# Nanobody variants against a DUF4376 domain-containing protein

The target was a DUF4376 domain-containing protein from Pseudomonadota.

Target sequence: MGENQTKRHNNLRGGVYVKSIGKWFHSNDESRQQYTFLRTLDTLPPNLMWKTMDNSFVQLTKAILDELSLQLFLDEQADFTNAERHKAQMEQAESPLDYDFSDGWTETFAEVTDE

Starting nanobody, numbered sequentially rather than by an antibody scheme: QVQLQESGGGLVQAGGSLRLSCTTSGFTFSSYTMSWFRQAPGEEREFVGAIDGSTGNADYADSVKGRFTISRDNAKNTFYLQMNSLKTEDTAVYYCARPREDGFVNAADVWGQGTQVTVSS

Structure prediction before any mutation:
């Protein structure tokens, strides 16, 4: 797995921001499976509480699940586009082996909280 | 071996207060989320609230919000459920539990034995 693919993979698992409530949700594979399952339910369990990445609690709603799912998709499309941009730029670089893949990726929870 | 033990249940009049304790052993509970659940006769188990062991952040089911408070004492490996303004609808067996990790706090792998709370009118 090259540096470009590794950056894309890790970045998509660094959290997803749900703007309507100002909270970061986990975006690892286990969490993604849970979101997908919960979205298949006609009615969510009552008082479904979720611990967000800042160790606070939110009550999950269908609206929140829909918003975080859309944001996961948007982050994936943005990071895919950035990976394609880097690939094109590297192919035209004078020294492709030294190409810097570091910029343009979507934010992660760790990056935002380090500020 | 992981163990949870509830105590402090009993009979109380409506409008009264009661404090439950959950003593933990076999794990560092300050690294975990801990939850309270309750089950009335003939009903499914209901989530009451949860607390993050490291920060002390807590939240609650709508039916108890504003009346119940969860707290912890990391030095004693104990967390508490303070129940105020009790109603007859609060009558149930109360359980402390350790949820699975990552986000979802409405299910748990480890359970206490339960303590009965009875609220009389």
């Amino acid at each position: 797995m090259g540096e470009n693919q590794t950056k894309r993979h890790n970045n998509l698992r660094g959290g997803v921001y749900v703007k309507s409530i100002g909270k970061w949700f986990h975006s690892n594979d286990e969490s993604r499976q849970q979101y997908t399952f919960l979205r298949t339910l006609d009615t969510l369990p009552p008082n479904l509480m979720w611990k967000t990445m800042d160790n606070s609690f939110v009550q999950l709603t269908k609206a929140i699940l829909d918003e975080l799912s859309l944001q996961l998709f948007l982050d994936e499309q943005a990071d895919f586009t950035n990976a394609e941009r880097h690939k094109a730029q590297m192919e035209q670089a004078e020294s492709p082996l030294d190409y810097d893949f570091s910029d343009g990726w979507t934010e992660t929870f760790a990056e935002v909280t380090d500020e | 071996q992981v163990q949870l033990q509830e105590s402090g249940g009993g009979l109380v009049q409506a409008g009264g207060s009661l404090r439950l304790s959950c003593t933990t052993s076999g794990f560092t509970f300050s690294s975990y989320t801990m939850s309270w659940f309750r089950q009335a006769p003939g009903e499914e188990r209901e989530f009451v609230g949860a607390i993050d062991g490291s920060t002390g952040n807590a939240d609650y089911a709508d039916s108890v919000k504003g009346r119940f408070t969860i707290s912890r004492d990391n030095a004693k490996n104990t967390f508490y459920l303070q129940m105020n303004s009790l109603k007859t609808e609060d009558t149930a067996v109360y359980y402390c539990a350790r949820p699975r990790e990552d986000g979802f706090v409405n299910a748990a792998d480890v359970w206490g034995q339960g303590t009965q709370v009875t609220v009389s009118s």

All structures and binding outcomes here were computed, not measured.

## Variant 1: Asn57Ser and Asp102Gly

With Asn57Ser and Asp102Gly in place, the binder was predicted to bind worse than the starting design. Asn57 in CDR2 had hydrogen-bonded to the backbone of target Asn55, while Asp102 in CDR3 had only grazed target Asn28 and Gln34. The variant had no reliable pose. Serine may have been too short for that bond, or glycine may have made CDR3 too flexible.

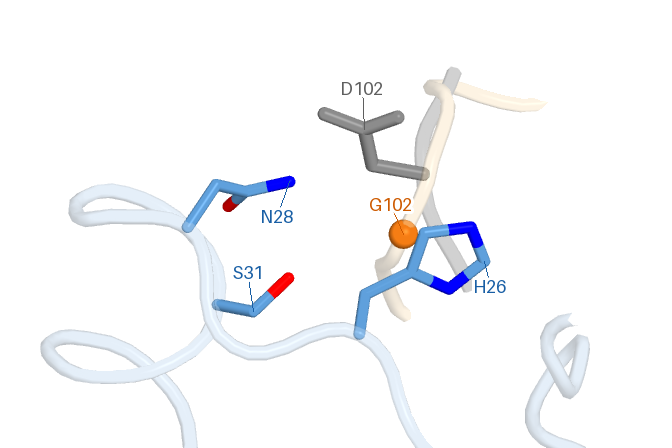
Asp102Gly, with the old residue in gray, the new one in orange, and target His26, Asn28 and Ser31 in blue. Throughout, dashed lines are the polar contacts of just the one model drawn; the text goes by what most predictions agree on, which may be fewer bonds.

## Variant 2: Ser54Arg

The modelled grip of the Ser54Arg variant on the target loosened. Ser54 in CDR2 had made only slight contact with target Asn55, and the arginine variant could not be placed with confidence. A long, positive side chain may have been unwelcome near target Lys51, although the contacts did not establish this.

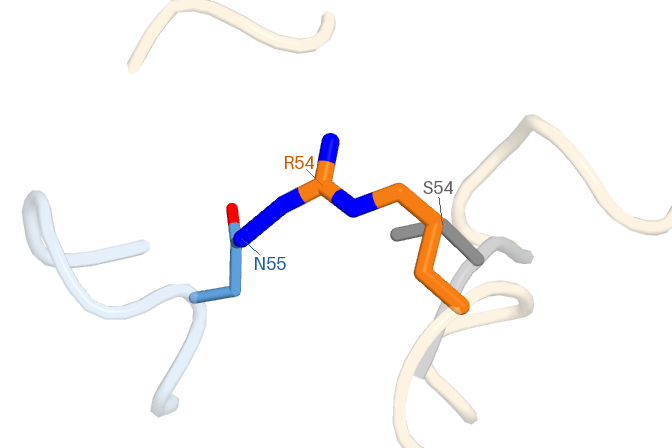
Ser54Arg beside target Asn55.

## Variant 3: Gly103Asn

According to the model, Gly103Asn likely diminished binding. Gly103 in CDR3 had formed a backbone-to-backbone hydrogen bond with Lys51, on a target strand, and no dependable pose emerged with asparagine. Such pairing brings two main chains close together, so it probably benefited from glycine's small size or conformational freedom.

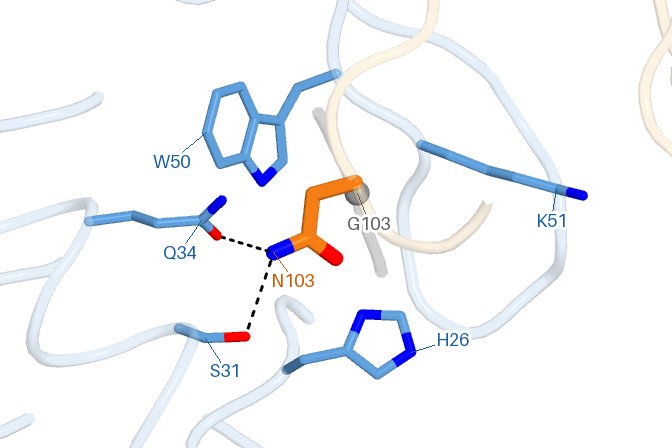
Gly103Asn among target His26, Gln34, Trp50 and Lys51.

## Variant 4: Ala50Tyr and Ser54Gly

Carrying Ala50Tyr and Ser54Gly, both in CDR2, the binder was expected to bind worse. Ala50 had rested against target Phe57, and Ser54 had brushed target Asn55. The new arrangement was uncertain. A tyrosine ring may have crowded a space suited to a methyl group, though the glycine could also have contributed. The starting design remained the running best.

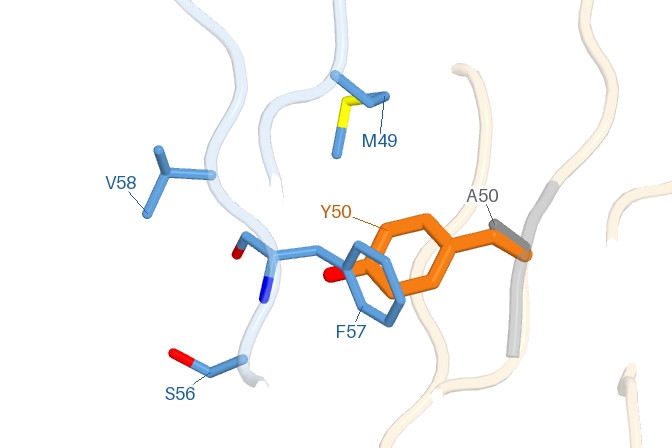
Ala50Tyr overlaid on the earlier design's pose, with target Met49, Ser56, Phe57 and Val58.

## Variant 5: Ala50Pro, Glu101Thr and Phe104Leu

With Ala50Pro, Glu101Thr and Phe104Leu, the predicted grip tightened, and this variant became the running best. Pro50 kept the contact with target Phe57 and added target Met49. In CDR3, Glu101 had lacked a steady partner, whereas Thr101 lightly touched Glu30 and Gln34 in a helical part of the target. Leu104 lay against target Leu48 and Trp50, as phenylalanine had.

Removing a negative charge near target Glu30 may have helped, as may a smaller hydrophobic group at binder position 104, but this variant could not separate the effects. Framework residues Ala61 and Asp62 meanwhile lost their contacts with target Asn47.

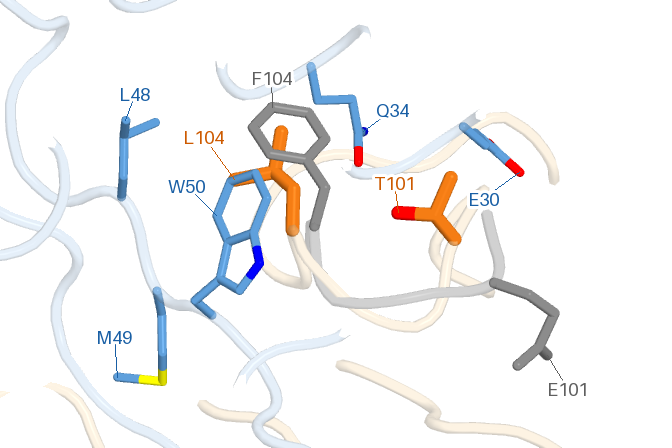
Phe104Leu and Glu101Thr with target Glu30, Gln34, Leu48 and Trp50.

## Variant 6: Thr33Asn and Ala107Glu

The model indicated that Thr33Asn and Ala107Glu together likely enhanced binding, and both were carried forward. In CDR1, Asn33 kept threonine's hydrogen bond to target Lys51 and leaned on that lysine instead of target Phe57. In CDR3, Glu107 just reached target Gln34, where alanine had made no lasting contact.

Elsewhere, binder Thr101 gained a hydrogen bond to target Gln34, and binder Asp102 gained one to target His26 plus a salt bridge with target Lys51. This suggested that CDR3 had settled into a better polar fit, though neither replacement could be credited alone.

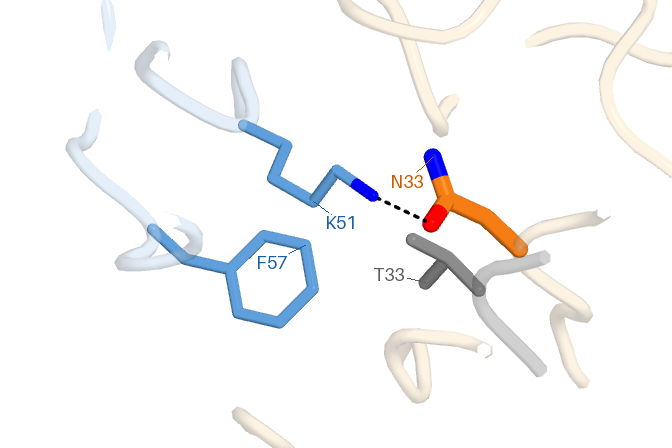
Thr33Asn beside target Lys51 and Phe57.

## Variant 7: Asp52Glu

With Asp52Glu in place, the binder was predicted to bind far worse than the running best. Asp52 in CDR2 had nestled against target Lys51, Asn55 and Phe57, forming a salt bridge with the lysine. Glutamate preserved the charge yet gave no trustworthy pose. Its extra methylene probably pushed the carboxylate out of a closely fitted site.

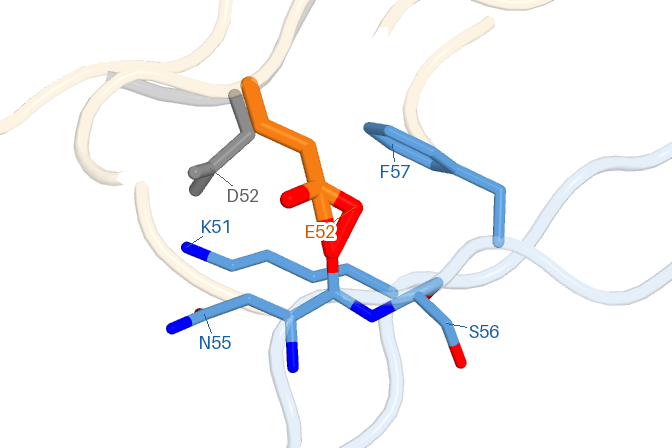
Asp52Glu among target Lys51, Asn55, Ser56 and Phe57.

## Variant 8: Ile51Leu, Ala58Ile and Asp102Tyr

The computed grip of the Ile51Leu, Ala58Ile and Asp102Tyr variant loosened sharply. The two CDR2 residues had only skimmed target Phe57, whereas Asp102 had bonded to target His26 and Lys51. Tyrosine could not supply that salt bridge, which offered one explanation. With no clear pose, disturbed packing within CDR2 remained another.

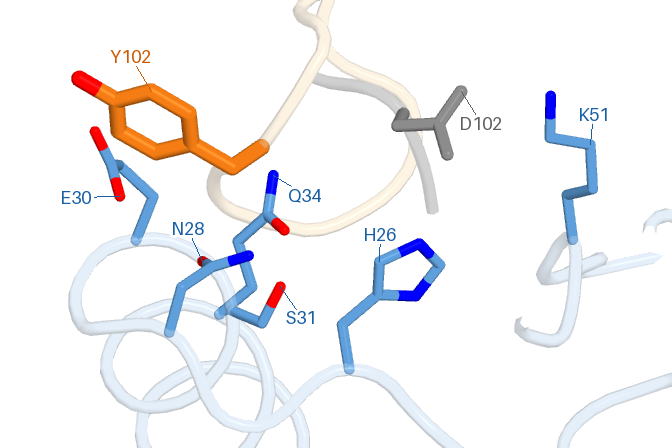
Asp102Tyr overlaid on the earlier design's pose, near target His26, Glu30, Gln34 and Lys51.

## Variant 9: Pro50Ala

By the model's account, Pro50Ala likely enhanced binding, and it entered the running best. The restored alanine touched target Phe57 but gave up proline's contact with target Met49, so the contacts did not explain the gain. Alanine may have suited the binder's local backbone better, since proline restricts it and lacks an amide hydrogen. In hindsight, variant 5 had probably improved despite its proline.

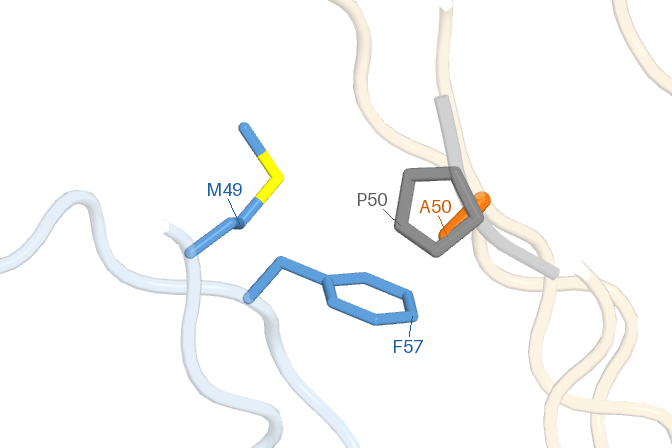
Pro50Ala beside target Met49 and Phe57.

## Variant 10: Asp52Lys and Gly103Tyr

Once Asp52Lys and Gly103Tyr were introduced, the binder was expected to bind far worse. No convincing complex was found. The first replacement put a positive charge where aspartate had paired with target Lys51, and the second added a large ring where glycine had bonded to that lysine's backbone. Repulsion and crowding were both plausible.

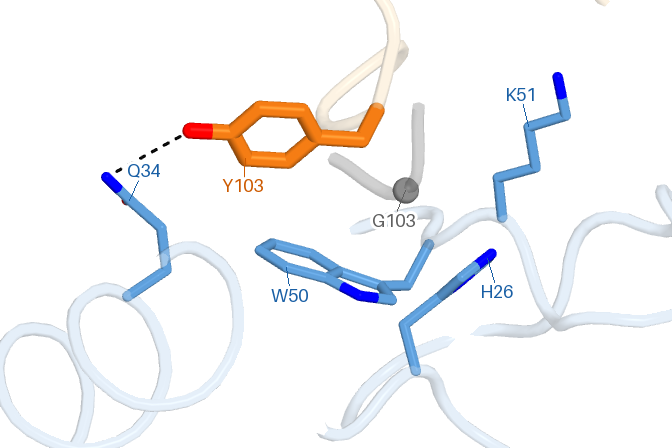
Gly103Tyr among target His26, Gln34, Trp50 and Lys51.

## Variant 11: Asp52Ala and Asp102Leu

The modelled grip of the Asp52Ala and Asp102Leu variant slackened greatly, and its pose was unresolved. Alanine removed the carboxylate that had paired with target Lys51. Leucine replaced an aspartate that, in the running best, now simply rested on target His26. The missing salt bridge seemed the likelier cause, but it was not tested alone.

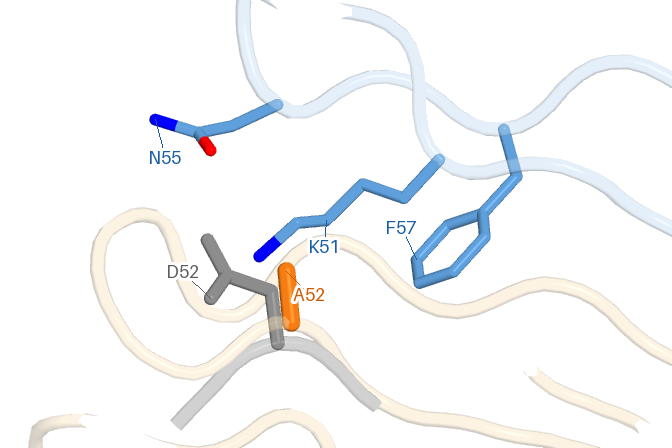
Asp52Ala overlaid on the earlier design's pose, with target Lys51, Asn55 and Phe57.

## Variant 12: Leu104Phe

From what the model showed, Leu104Phe likely diminished binding by a wide margin. Leu104 had fitted among target Gln34, Leu48 and Trp50, and restoring phenylalanine left no reliable pose. The starting design had accommodated this ring, so the refitted interface may have had less room for it. The result supported leucine as a contributor to the gain in variant 5.

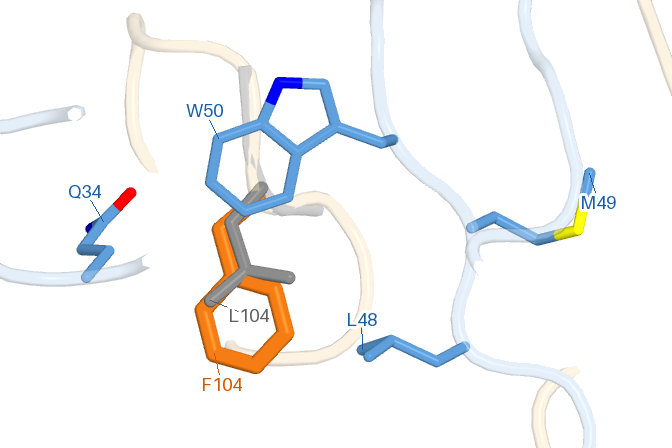
Leu104Phe among target Gln34, Leu48, Met49 and Trp50.

## Variant 13: Asp59Pro, Gly103Tyr and Val105Tyr

With Asp59Pro, Gly103Tyr and Val105Tyr in place, predicted binding was far worse. Asp59 in CDR2 had lain against target Met49 and Phe57. Gly103 and Val105 had bonded backbone to backbone with target Lys51 and Met49, respectively, with valine also pressing on the methionine. The variant could not be positioned reliably. Two tyrosines may have obstructed the pairing, and proline may have distorted CDR2.

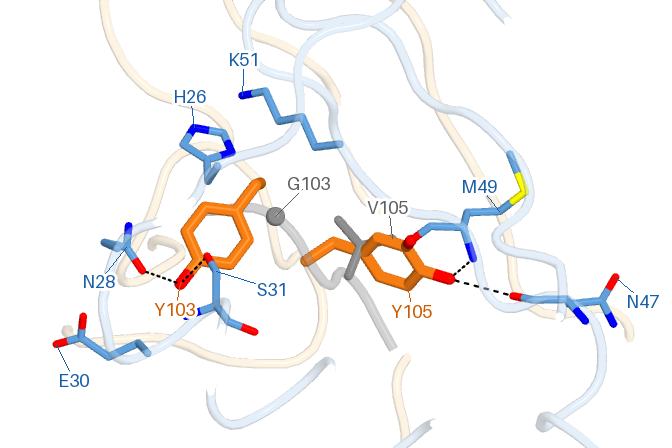
Gly103Tyr and Val105Tyr near target His26, Asn47, Met49 and Lys51.

## Variant 14: Asp52Leu, Gly103Tyr and Asn106Tyr

The computed grip of the Asp52Leu, Gly103Tyr and Asn106Tyr variant was much looser, with no settled pose. Asn106 in CDR3 had hydrogen-bonded to the backbone of target Asn47 and Met49 and touched target Leu48, a fit that tyrosine was unlikely to reproduce. The other replacements altered two partners of target Lys51, so the loss could not be assigned to one position.

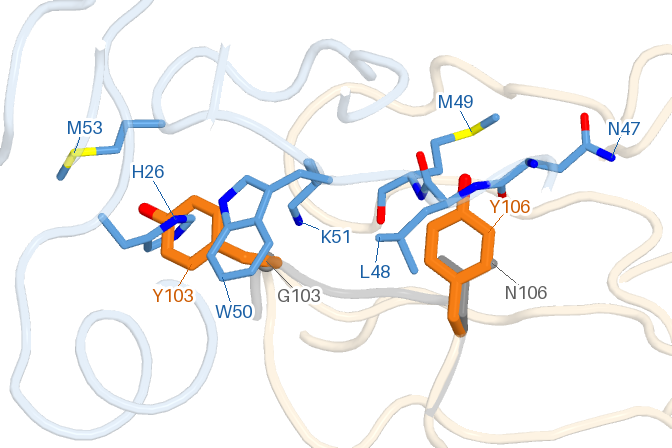
Asn106Tyr and Gly103Tyr overlaid on the earlier design's pose, with target Asn47, Leu48, Met49, Trp50 and Lys51.

## Variant 15: Asn33Thr, Asn57Ser and Thr101Asp

According to the model, Asn33Thr, Asn57Ser and Thr101Asp likely diminished binding greatly. Thr33 kept the hydrogen bond to target Lys51 but shifted its packing back to target Phe57. Ser57 lost the bond to the backbone of target Asn55 and only brushed that residue and the next two. Asp101 lost threonine's contacts with target Glu30 and Gln34, perhaps repelled by the glutamate. Binder Thr55 and Leu104 also lost their packing against target Asn55 and Gln34, respectively, suggesting that several losses had added up.

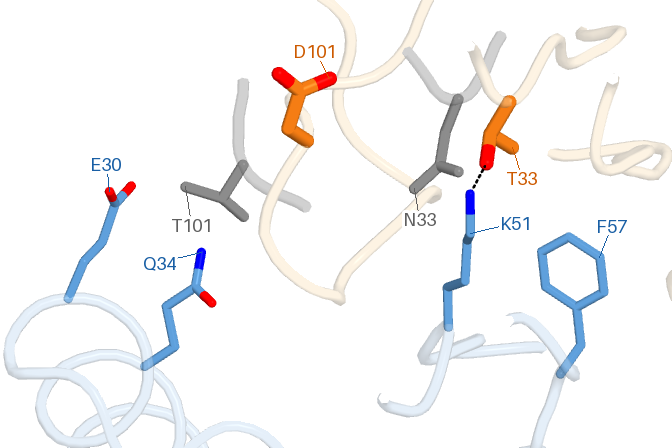
Asn33Thr and Thr101Asp with target Glu30, Gln34, Lys51 and Phe57.

## Variant 16: Asn57Pro, Asp102Asn and Glu107Asp

Bearing Asn57Pro, Asp102Asn and Glu107Asp, the binder was predicted to bind far worse, and its placement was uncertain. Proline could not donate asparagine's hydrogen bond to target Asn55. Asn102 removed a charge beside target His26, and Asp107 shortened a side chain that had scarcely reached target Gln34. Proline was the most drastic change chemically, but any of the three could have mattered.

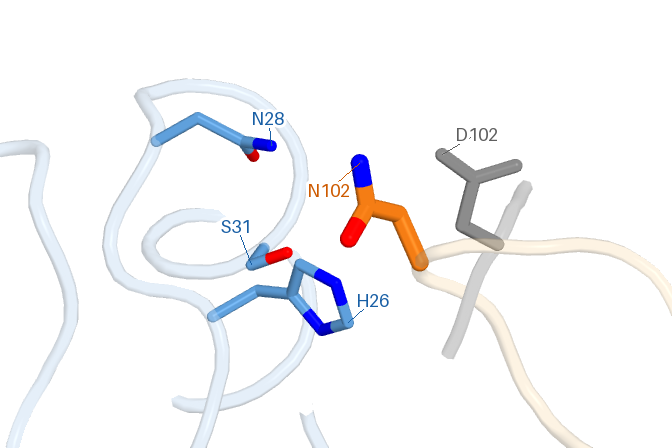
Asp102Asn near target His26, Asn28 and Ser31.

## The final design and the target's preferences

Variant 9 was the best overall. It carried Thr33Asn, Glu101Thr, Phe104Leu and Ala107Glu, had a confidently modelled interface, and was predicted to bind far better than the start.

Final sequence: QVQLQESGGGLVQAGGSLRLSCTTSGFTFSSYNMSWFRQAPGEEREFVGAIDGSTGNADYADSVKGRFTISRDNAKNTFYLQMNSLKTEDTAVYYCARPRTDGLVNEADVWGQGTQVTVSS

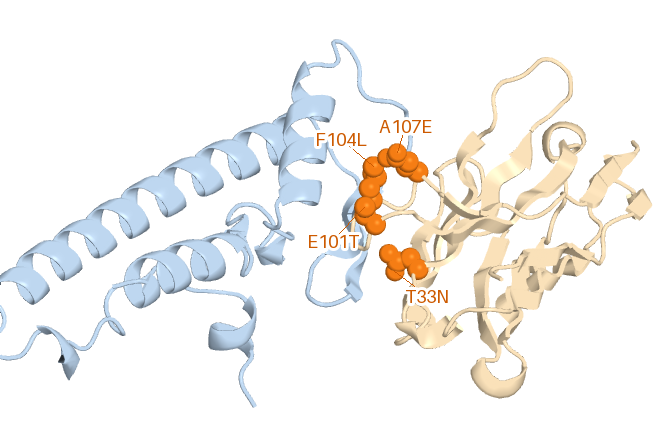
The whole final complex, with the target in pale blue, the binder in pale orange, and side chains that differ from the start as orange spheres.

The predictions favored a CDR3 that paired with the target strand at Met49 and Lys51. On the binder, this involved glycine at 103, leucine rather than phenylalanine at 104, valine at 105 and a hydrogen-bonding asparagine at 106. They also favored surrounding target Lys51 with binder Asn33 and the short carboxylate of Asp52. Binder Phe47, Ala50 and Asp59 covered target Met49 and Phe57, while binder Asn57 held the backbone of target Asn55. Facing target Glu30 and Gln34, neutral Thr101 appeared preferable to an acid, and binder Arg100 supplied a salt bridge to the glutamate.

Of these preferences, only those at binder positions 50, 52, 103 and 104 were tested by single replacements. Overall, the predictions argued against changing the length or charge of Asp52, adding bulk at 103 or 104, or placing proline at 50 or arginine at 54.